Designing a minibinder against an archaeal exosome protein

The target is an exosome protein from a Nitrososphaeria archaeon.

Target sequence: MLIPSLLYVLLDMRVDKMFIQVLCHATEDEDKVMKAVENVVGLDRMSRMRIISQVLKGYYGDPVTMIRFEVLDPETSTQIIREVFSKLSEYEKHDIAENCIERGRHGGRIYIRLDKQAAYNRILRLSDKDPIRIEVSVRGDIDKLIDILNIQGGGDTM

Starting binder sequence: MKYIVMFFYNEEGLKELKKQYKKLKKLYEKGIYKEDNSEEGKKLMKKQLEVMKKHIKRIEKILQ

Structure prediction before any mutation:
């Protein structure tokens, strides 16, 4: 229980958990797909995730590997979403706030879809085409969490 | 269809993944496939073994 987790409890909101999902198509290099996710989350954090790898029948019958990462530690989930938001443009953060939030009675979900190829090159960019899909479950005031994530702290906004 | 493998990308996960890999590989070599022993099930099972082997190799490199 570190200071970030305690702070969110005191603000009556918290990141609950995070799921990351990506497809590796038959024509793609799995090592590159894994590297793209590693660049988003950090290798150290990836080692603390539960990974689910499932081979599915693709649309044309070719095998497609679905790789899902379960981030069950709220502190790790919080660190990842903060870093992702810090590396997105103001336009992209606004797009997430307007179009990528599913609100519920006691919290909600934030959906972030990142370009797989850009991530491989260490660039975070939103994309709906075959993305790295991040789903963040939030308990409590999700709008307050979004406001906090959008606060300009430095770094990429200069 | 349930060719699902769960593991951590660390030393414990490597050990578990190797155990699951050996188990699945044995079934594949015996010709025991899911999906009513179909050609589709064989193809998906073969791919799952390839994917598991790649994960094993990647984790071994990281832990080196």
């Amino acid at each position: 229980m570190l200071i970030p987790s305690l702070l969110y409890v005191l603000l009556d909101m918290r990141v609950d958990k995070m799921f990351i999902q990506v497809l590796c198509h038959a024509t793609e290099d799995e090592d590159k797909v894994m590297k793209a996710v590693e660049n988003v989350v950090g290798l150290d954090r990836m080692s603390r995730m539960r990974i689910i790898s499932q081979v599915l029948k693709g649309y044309y019958g070719d095998p497609v590997t679905m790789i899902r990462f379960e981030v069950l530690d709220p502190e790790t989930s919080t660190q990842i979403i903060r870093e992702v938001f810090s590396k997105l443009s103001e336009y992209e953060k606004h797009d997430i706030a307007e179009n990528c939030i599913e609100r519920g009675r006691h919290g909600g979900r934030i959906y972030i879809r990142l370009d797989k190829q850009a991530a491989y090159n260490r660039i975070l960019r939103l994309s709906d085409k075959d993305p790295i899909r991040i789903e963040v479950s939030v308990r409590g005031d999700i709008d307050k969490l979004i406001d906090i994530l959008n606060i300009q702290g430095g770094g990429d906004t200069m | 269809m349930k060719y699902i493998v769960m593991f951590f990308y660390n030393e414990e996960g490597l050990k578990e993944l190797k155990k699951q890999y050996k188990k699945l590989k044995k079934l594949y070599e015996k010709g025991i496939y899911k999906e009513d022993n179909s050609e589709e099930g064989k193809k998906l099972m073969k791919k799952q073994l390839e994917v598991m082997k790649k994960h094993i190799k990647r984790i071994e490199k990281i832990l080196q």

All structures and binding outcomes here are computed predictions, not measurements.

The first variant changes Y to K at position 9 and K to E at position 43 of the binder. It ranks worse than the start. Y9 lies against the target's M34, M46 and I51, while the binder's K43 rests on target P63. A charged lysine probably suits that nonpolar patch less than a ring does, but the variant cannot be placed reliably and either mutation could be responsible.

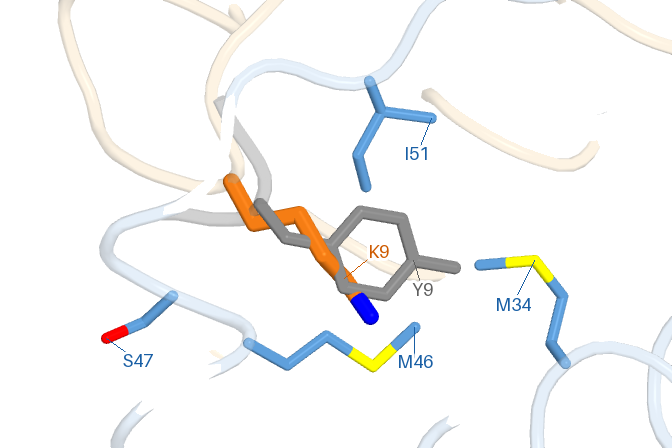
Y to K at position 9 near target M34, M46, S47 and I51, with the old side chain gray, the new one orange and target residues blue. Throughout, dashed lines are the polar contacts of just the one model drawn; the text follows the consensus of the predictions, so the two can differ.

The next variant combines M to I at position 6, L to R at 44, V to A at 51 and R to E at 58. It is predicted to bind worse, and its placement is uncertain. In the start, M6 covers target R50 and I52, L44 touches target P63, and V51 touches target T65. R58 forms a salt bridge with target E38, so reversing its charge may bring repulsion.

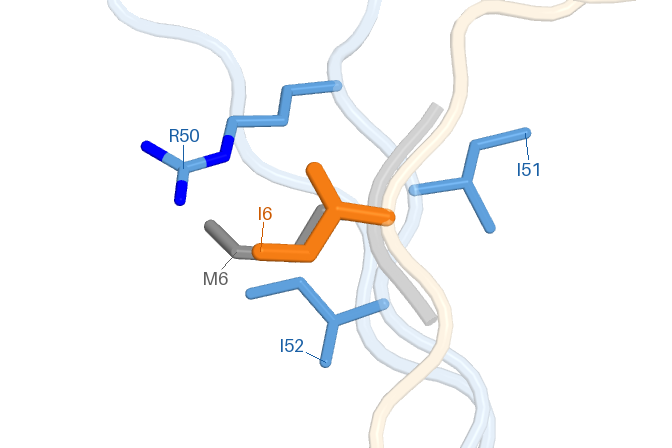
M to I at position 6, with target R50, I51 and I52.

Changing M to F at position 1, F to V at 7, N to D at 10 and E to H at 40 gives a poorer predicted binder. No dependable pose emerges. M1 hardly reaches the target, but F7 lies on target I51, N10 hydrogen bonds to the backbone of target S47, and E40 pairs with target K57. Weakening any of these could contribute.

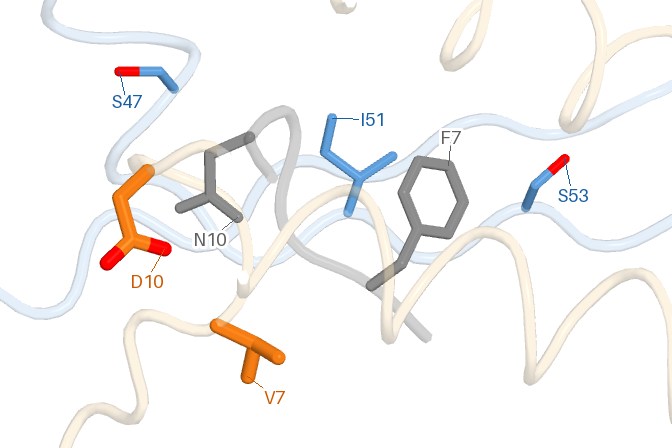
F to V at position 7 and N to D at 10, overlaid on the earlier pose, with target S47, I51 and S53.

With F to K at position 8 alone, the rank is essentially unchanged. The phenylalanine sits in a loop against target M49 and R50, whereas the lysine only grazes S47 and M49. The ring seems to contribute little, and the start remains the running best.

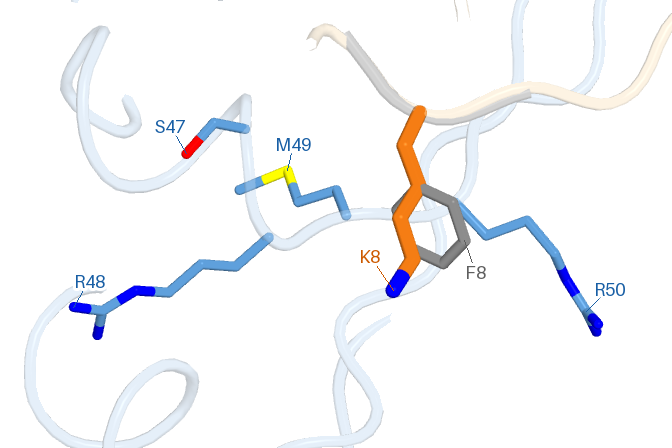
F to K at position 8, with target S47, R48, M49 and R50.

I to E at position 4 is a predicted loss. I4 leans on target Q54 just before the binder's short strand. The glutamate variant has no trustworthy pose, so contacts cannot explain the result.

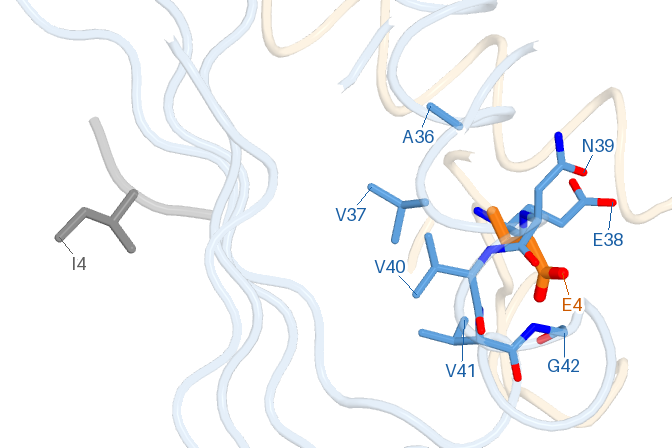
I to E at position 4, overlaid on the earlier pose, with target residues A36 through G42.

Next come E to F at position 40, K to N at 43, Q to N at 48 and K to R at 54, all in the binder's second helix. The variant ranks worse. The original side chains meet target K57, P63, V55 and E30, respectively. Phenylalanine cannot form a salt bridge and the asparagines have less reach, but with the pose unresolved, no single cause stands out.

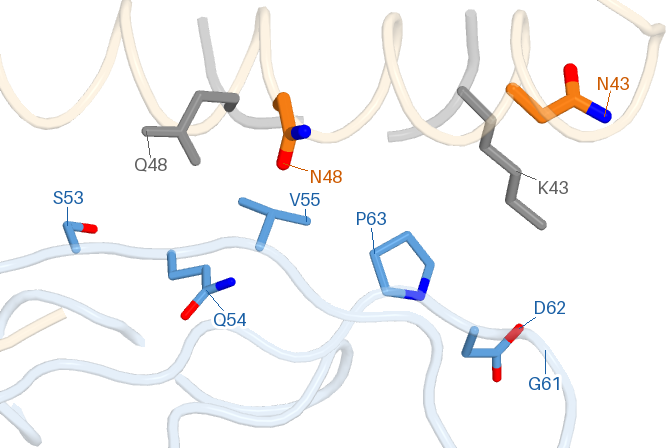
Q to N at position 48 and K to N at 43, overlaid on the earlier pose, with target S53, Q54, V55 and P63.

Pairing I to P at position 4 with K to R at 54 also lowers predicted binding. Arginine keeps the positive charge that faces target E30, while proline constrains the backbone beside the binder's strand. Proline is a plausible cause, though there is no reliable pose to check.

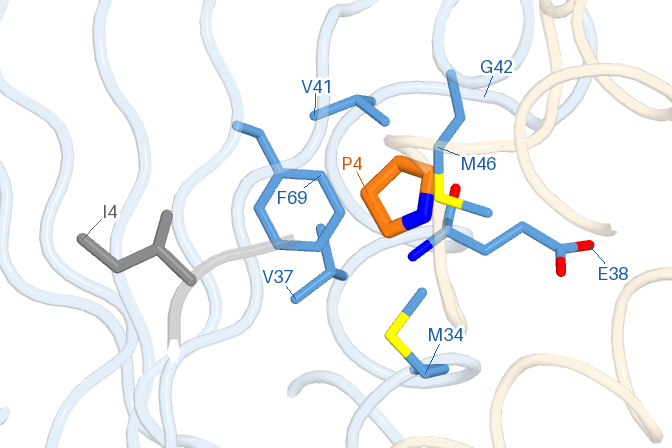
I to P at position 4, overlaid on the earlier pose, with target M34, V37, E38 and M46.

H to Y at position 55 yields a large predicted gain and becomes the running best. On the second helix, histidine touches target M34. Tyrosine keeps that contact and also reaches target S53, lying against it and forming a hydrogen bond. The longer, hydroxyl-tipped side chain appears well suited to spanning the target's helix and strand. Elsewhere, the binder's Y9 gains a hydrogen bond to target E38, K54 a salt bridge to target D29, and I4 a contact with target I52, while V51 leaves target T65.

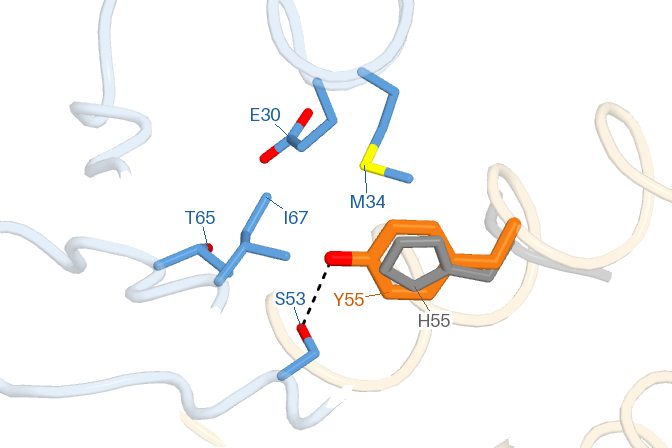
H to Y at position 55, with target E30, M34, S53, T65 and I67.

On this new background, M to Q at position 6 and Y to Q at 9 rank far worse. The complex is no longer predicted with confidence. Both mutations put polar amides where the binder covers largely nonpolar surface, around target I52 for M6 and target M34, M46 and I51 for Y9. Glutamine may also be too short to reproduce the tyrosine's bond to E38.

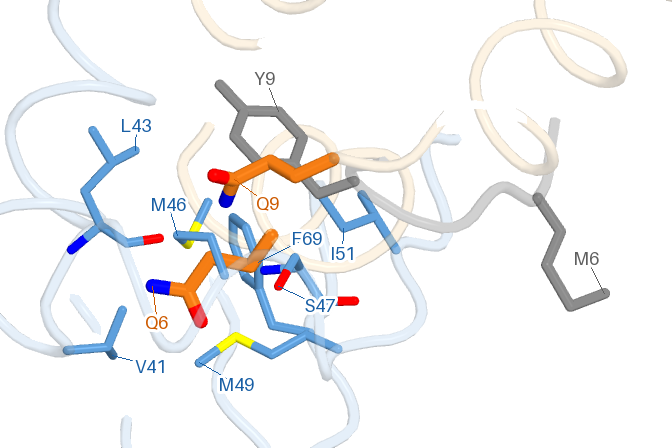
Y to Q at position 9 and M to Q at 6, overlaid on the earlier pose, with target L43, M46, M49 and I51.

Another variant takes I to E at position 4 and E to V at 40. It is predicted to bind better, and both mutations are carried forward. E4 keeps the contacts with target I52 and Q54 and adds a hydrogen bond to Q54. V40 gives up the salt bridge but still touches target K57, and the binder's L44 gains contacts with target V55 and K57. Glutamate at position 4 was a loss in the starting design, so its effect may depend on Y55, or the valine may supply the gain.

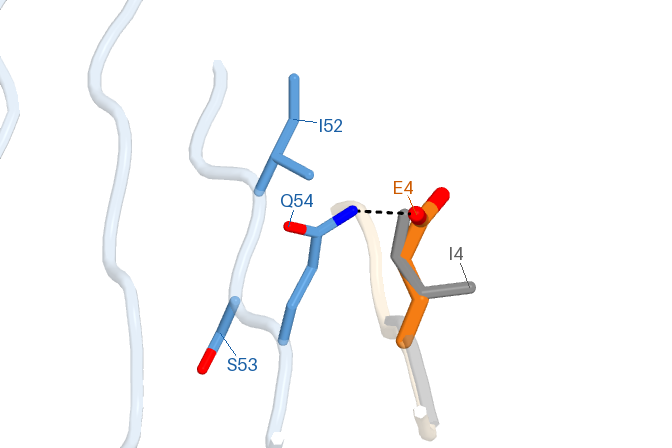
I to E at position 4, with target I52, S53 and Q54.

E to L at position 4 with Y to I at 9 makes a much poorer predicted binder. L4 still touches target Q54 but loses the hydrogen bond and the contact with I52. I9 stays on target M46 and I51 and gains contacts with S47 and M49, including a backbone hydrogen bond to M49, yet it no longer reaches M34 or E38. The binder's R58 also comes close to the like-charged target K35. The new contacts apparently fail to compensate.

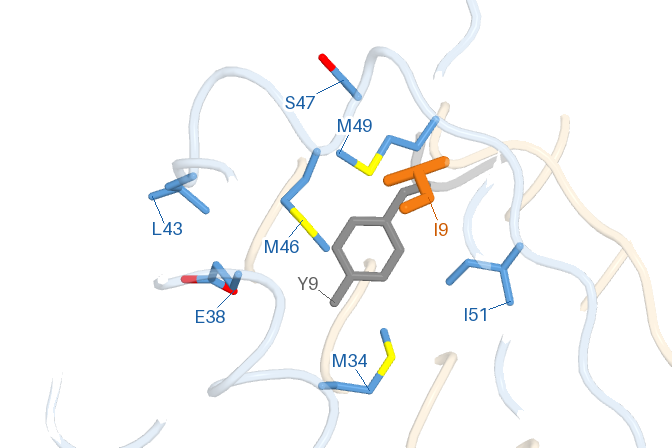
Y to I at position 9, with target M34, E38, M46, S47, M49 and I51.

V to D at position 5, on its own, is a large predicted loss. V5 belongs to the binder's strand and pairs backbone to backbone with target S53, while the aspartate variant finds no convincing pose. Aspartate is a poor strand former and is costly to shield from water, so it probably disrupts the pairing.

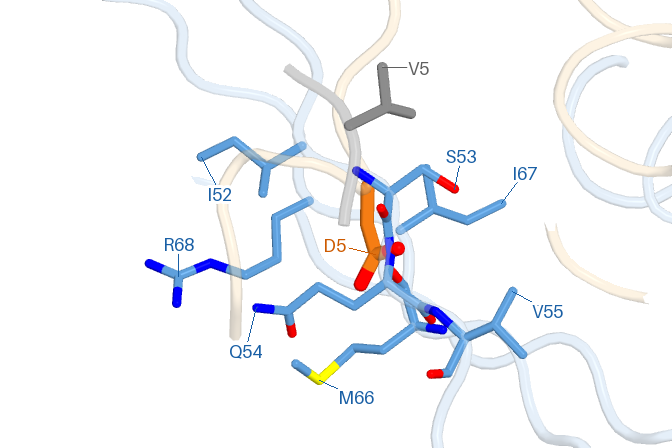
V to D at position 5, overlaid on the earlier pose, with target I52, S53, Q54 and V55.

The following variant has F to K at position 8, N to T at 10, K to P at 34 and V to D at 40. It ranks better and takes over as the running best. K8 lies on target M49 and R50 as phenylalanine did. T10 settles against target S47, which N10 by now only brushes, and D40 restores a salt bridge to target K57. The binder's position 34, in a loop, makes no lasting target contact before or after. The salt bridge and closer fit at S47 may help, but neither is tested separately.

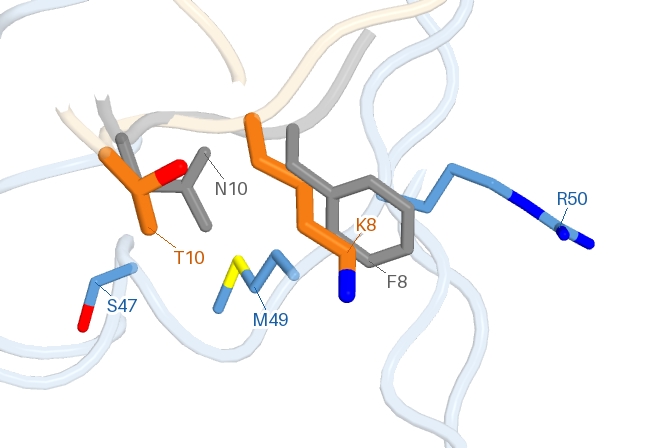
F to K at position 8 and N to T at 10, with target S47, M49 and R50.

With Y to N at position 3, V to L at 5, F to L at 7 and T to N at 10, predicted binding is far worse. Both leucines keep the strand's backbone bonds and its packing on target S53 and I51. However, N3 gives up the tyrosine's packing on target Q54 and its bond to the V55 backbone, and N10 drifts off target S47. The binder's Q48 also loses its bonds to the backbone of target S53 and V55. Strand pairing alone seems insufficient.

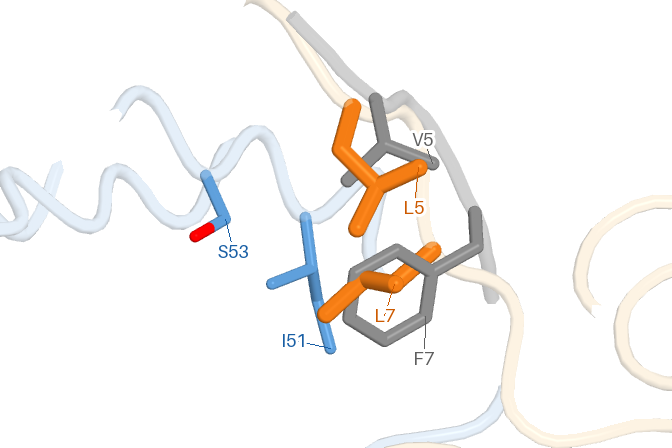
F to L at position 7 and V to L at 5, with target I51 and S53.

M to Y at position 6, F to D at 7, L to M at 44 and K to L at 47 together rank far worse, with no settled pose. M6 and L44 normally cover target R50 and I52, and L56 and K57, respectively. Aspartate puts a charge where F7 meets target I51, and leucine cannot keep K47's salt bridge to target E30. Either could be costly.

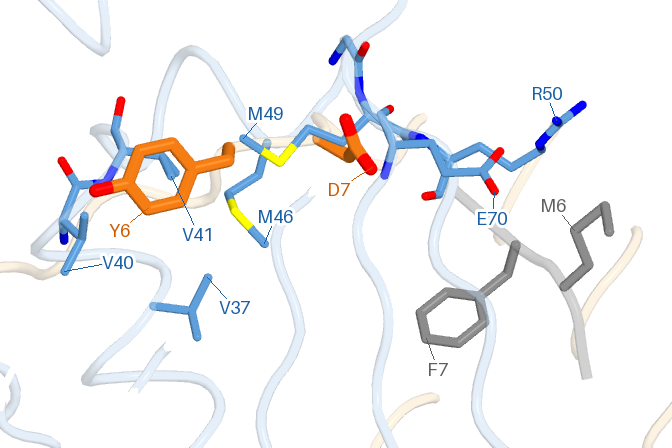
M to Y at position 6 and F to D at 7, overlaid on the earlier pose, with target M46, R48, M49 and R50.

A variant with Y to N at position 3, M to L at 6, Y to V at 9 and Q to N at 48 is a much poorer predicted binder. Its position on the target is unclear. Valine probably cannot span Y9's site from target I51 to E38, and the asparagines may fall short of the target backbone that Y3 and Q48 reach. The mutations' individual effects are unknown.

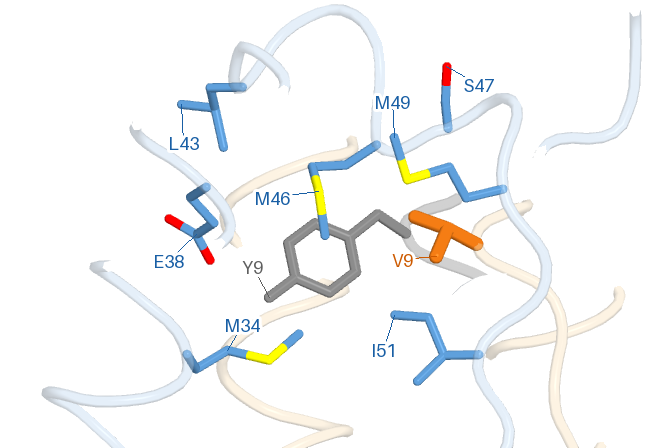
Y to V at position 9, with target M34, E38, M46 and I51.

The best design overall carries E4, K8, T10, P34, D40 and Y55. It ranks far better than the start, and its interface is predicted with confidence.

Final binder sequence: MKYEVMFKYTEEGLKELKKQYKKLKKLYEKGIYPEDNSEDGKKLMKKQLEVMKKYIKRIEKILQ

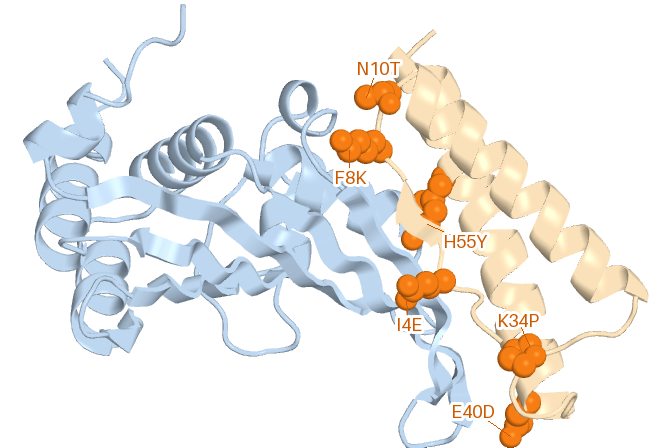
The final complex, with the target pale blue, the binder pale orange and side chains that differ from the start as orange spheres.

For this target, the predictions favor a short binder strand paired with target I51 and S53, using strand-friendly, nonpolar residues such as V5, M6 and F7. They also favor tyrosines on either side of target M34: Y55 bonding to target S53, and Y9 covering the M46 and I51 patch while bonding to E38. The evidence is clearest for Y55, since Y9 is only ever replaced alongside other mutations.

Around this core, the favored design uses Y3 and Q48 to reach the target backbone, and L44 to cover target L56 and K57. The positive K47, K54 and R58 face the target's acidic D29, E30, D31 and E38, while D40 faces target K57, although valine also serves there. Position 8 accepts a ring or a lysine, and the preference at position 4 appears to depend on context. The predictions argue against aspartate at position 5 and, less directly, against a charge at 7, a smaller side chain at 3, 9 or 48, and removing positive charge opposite the target's acidic patch.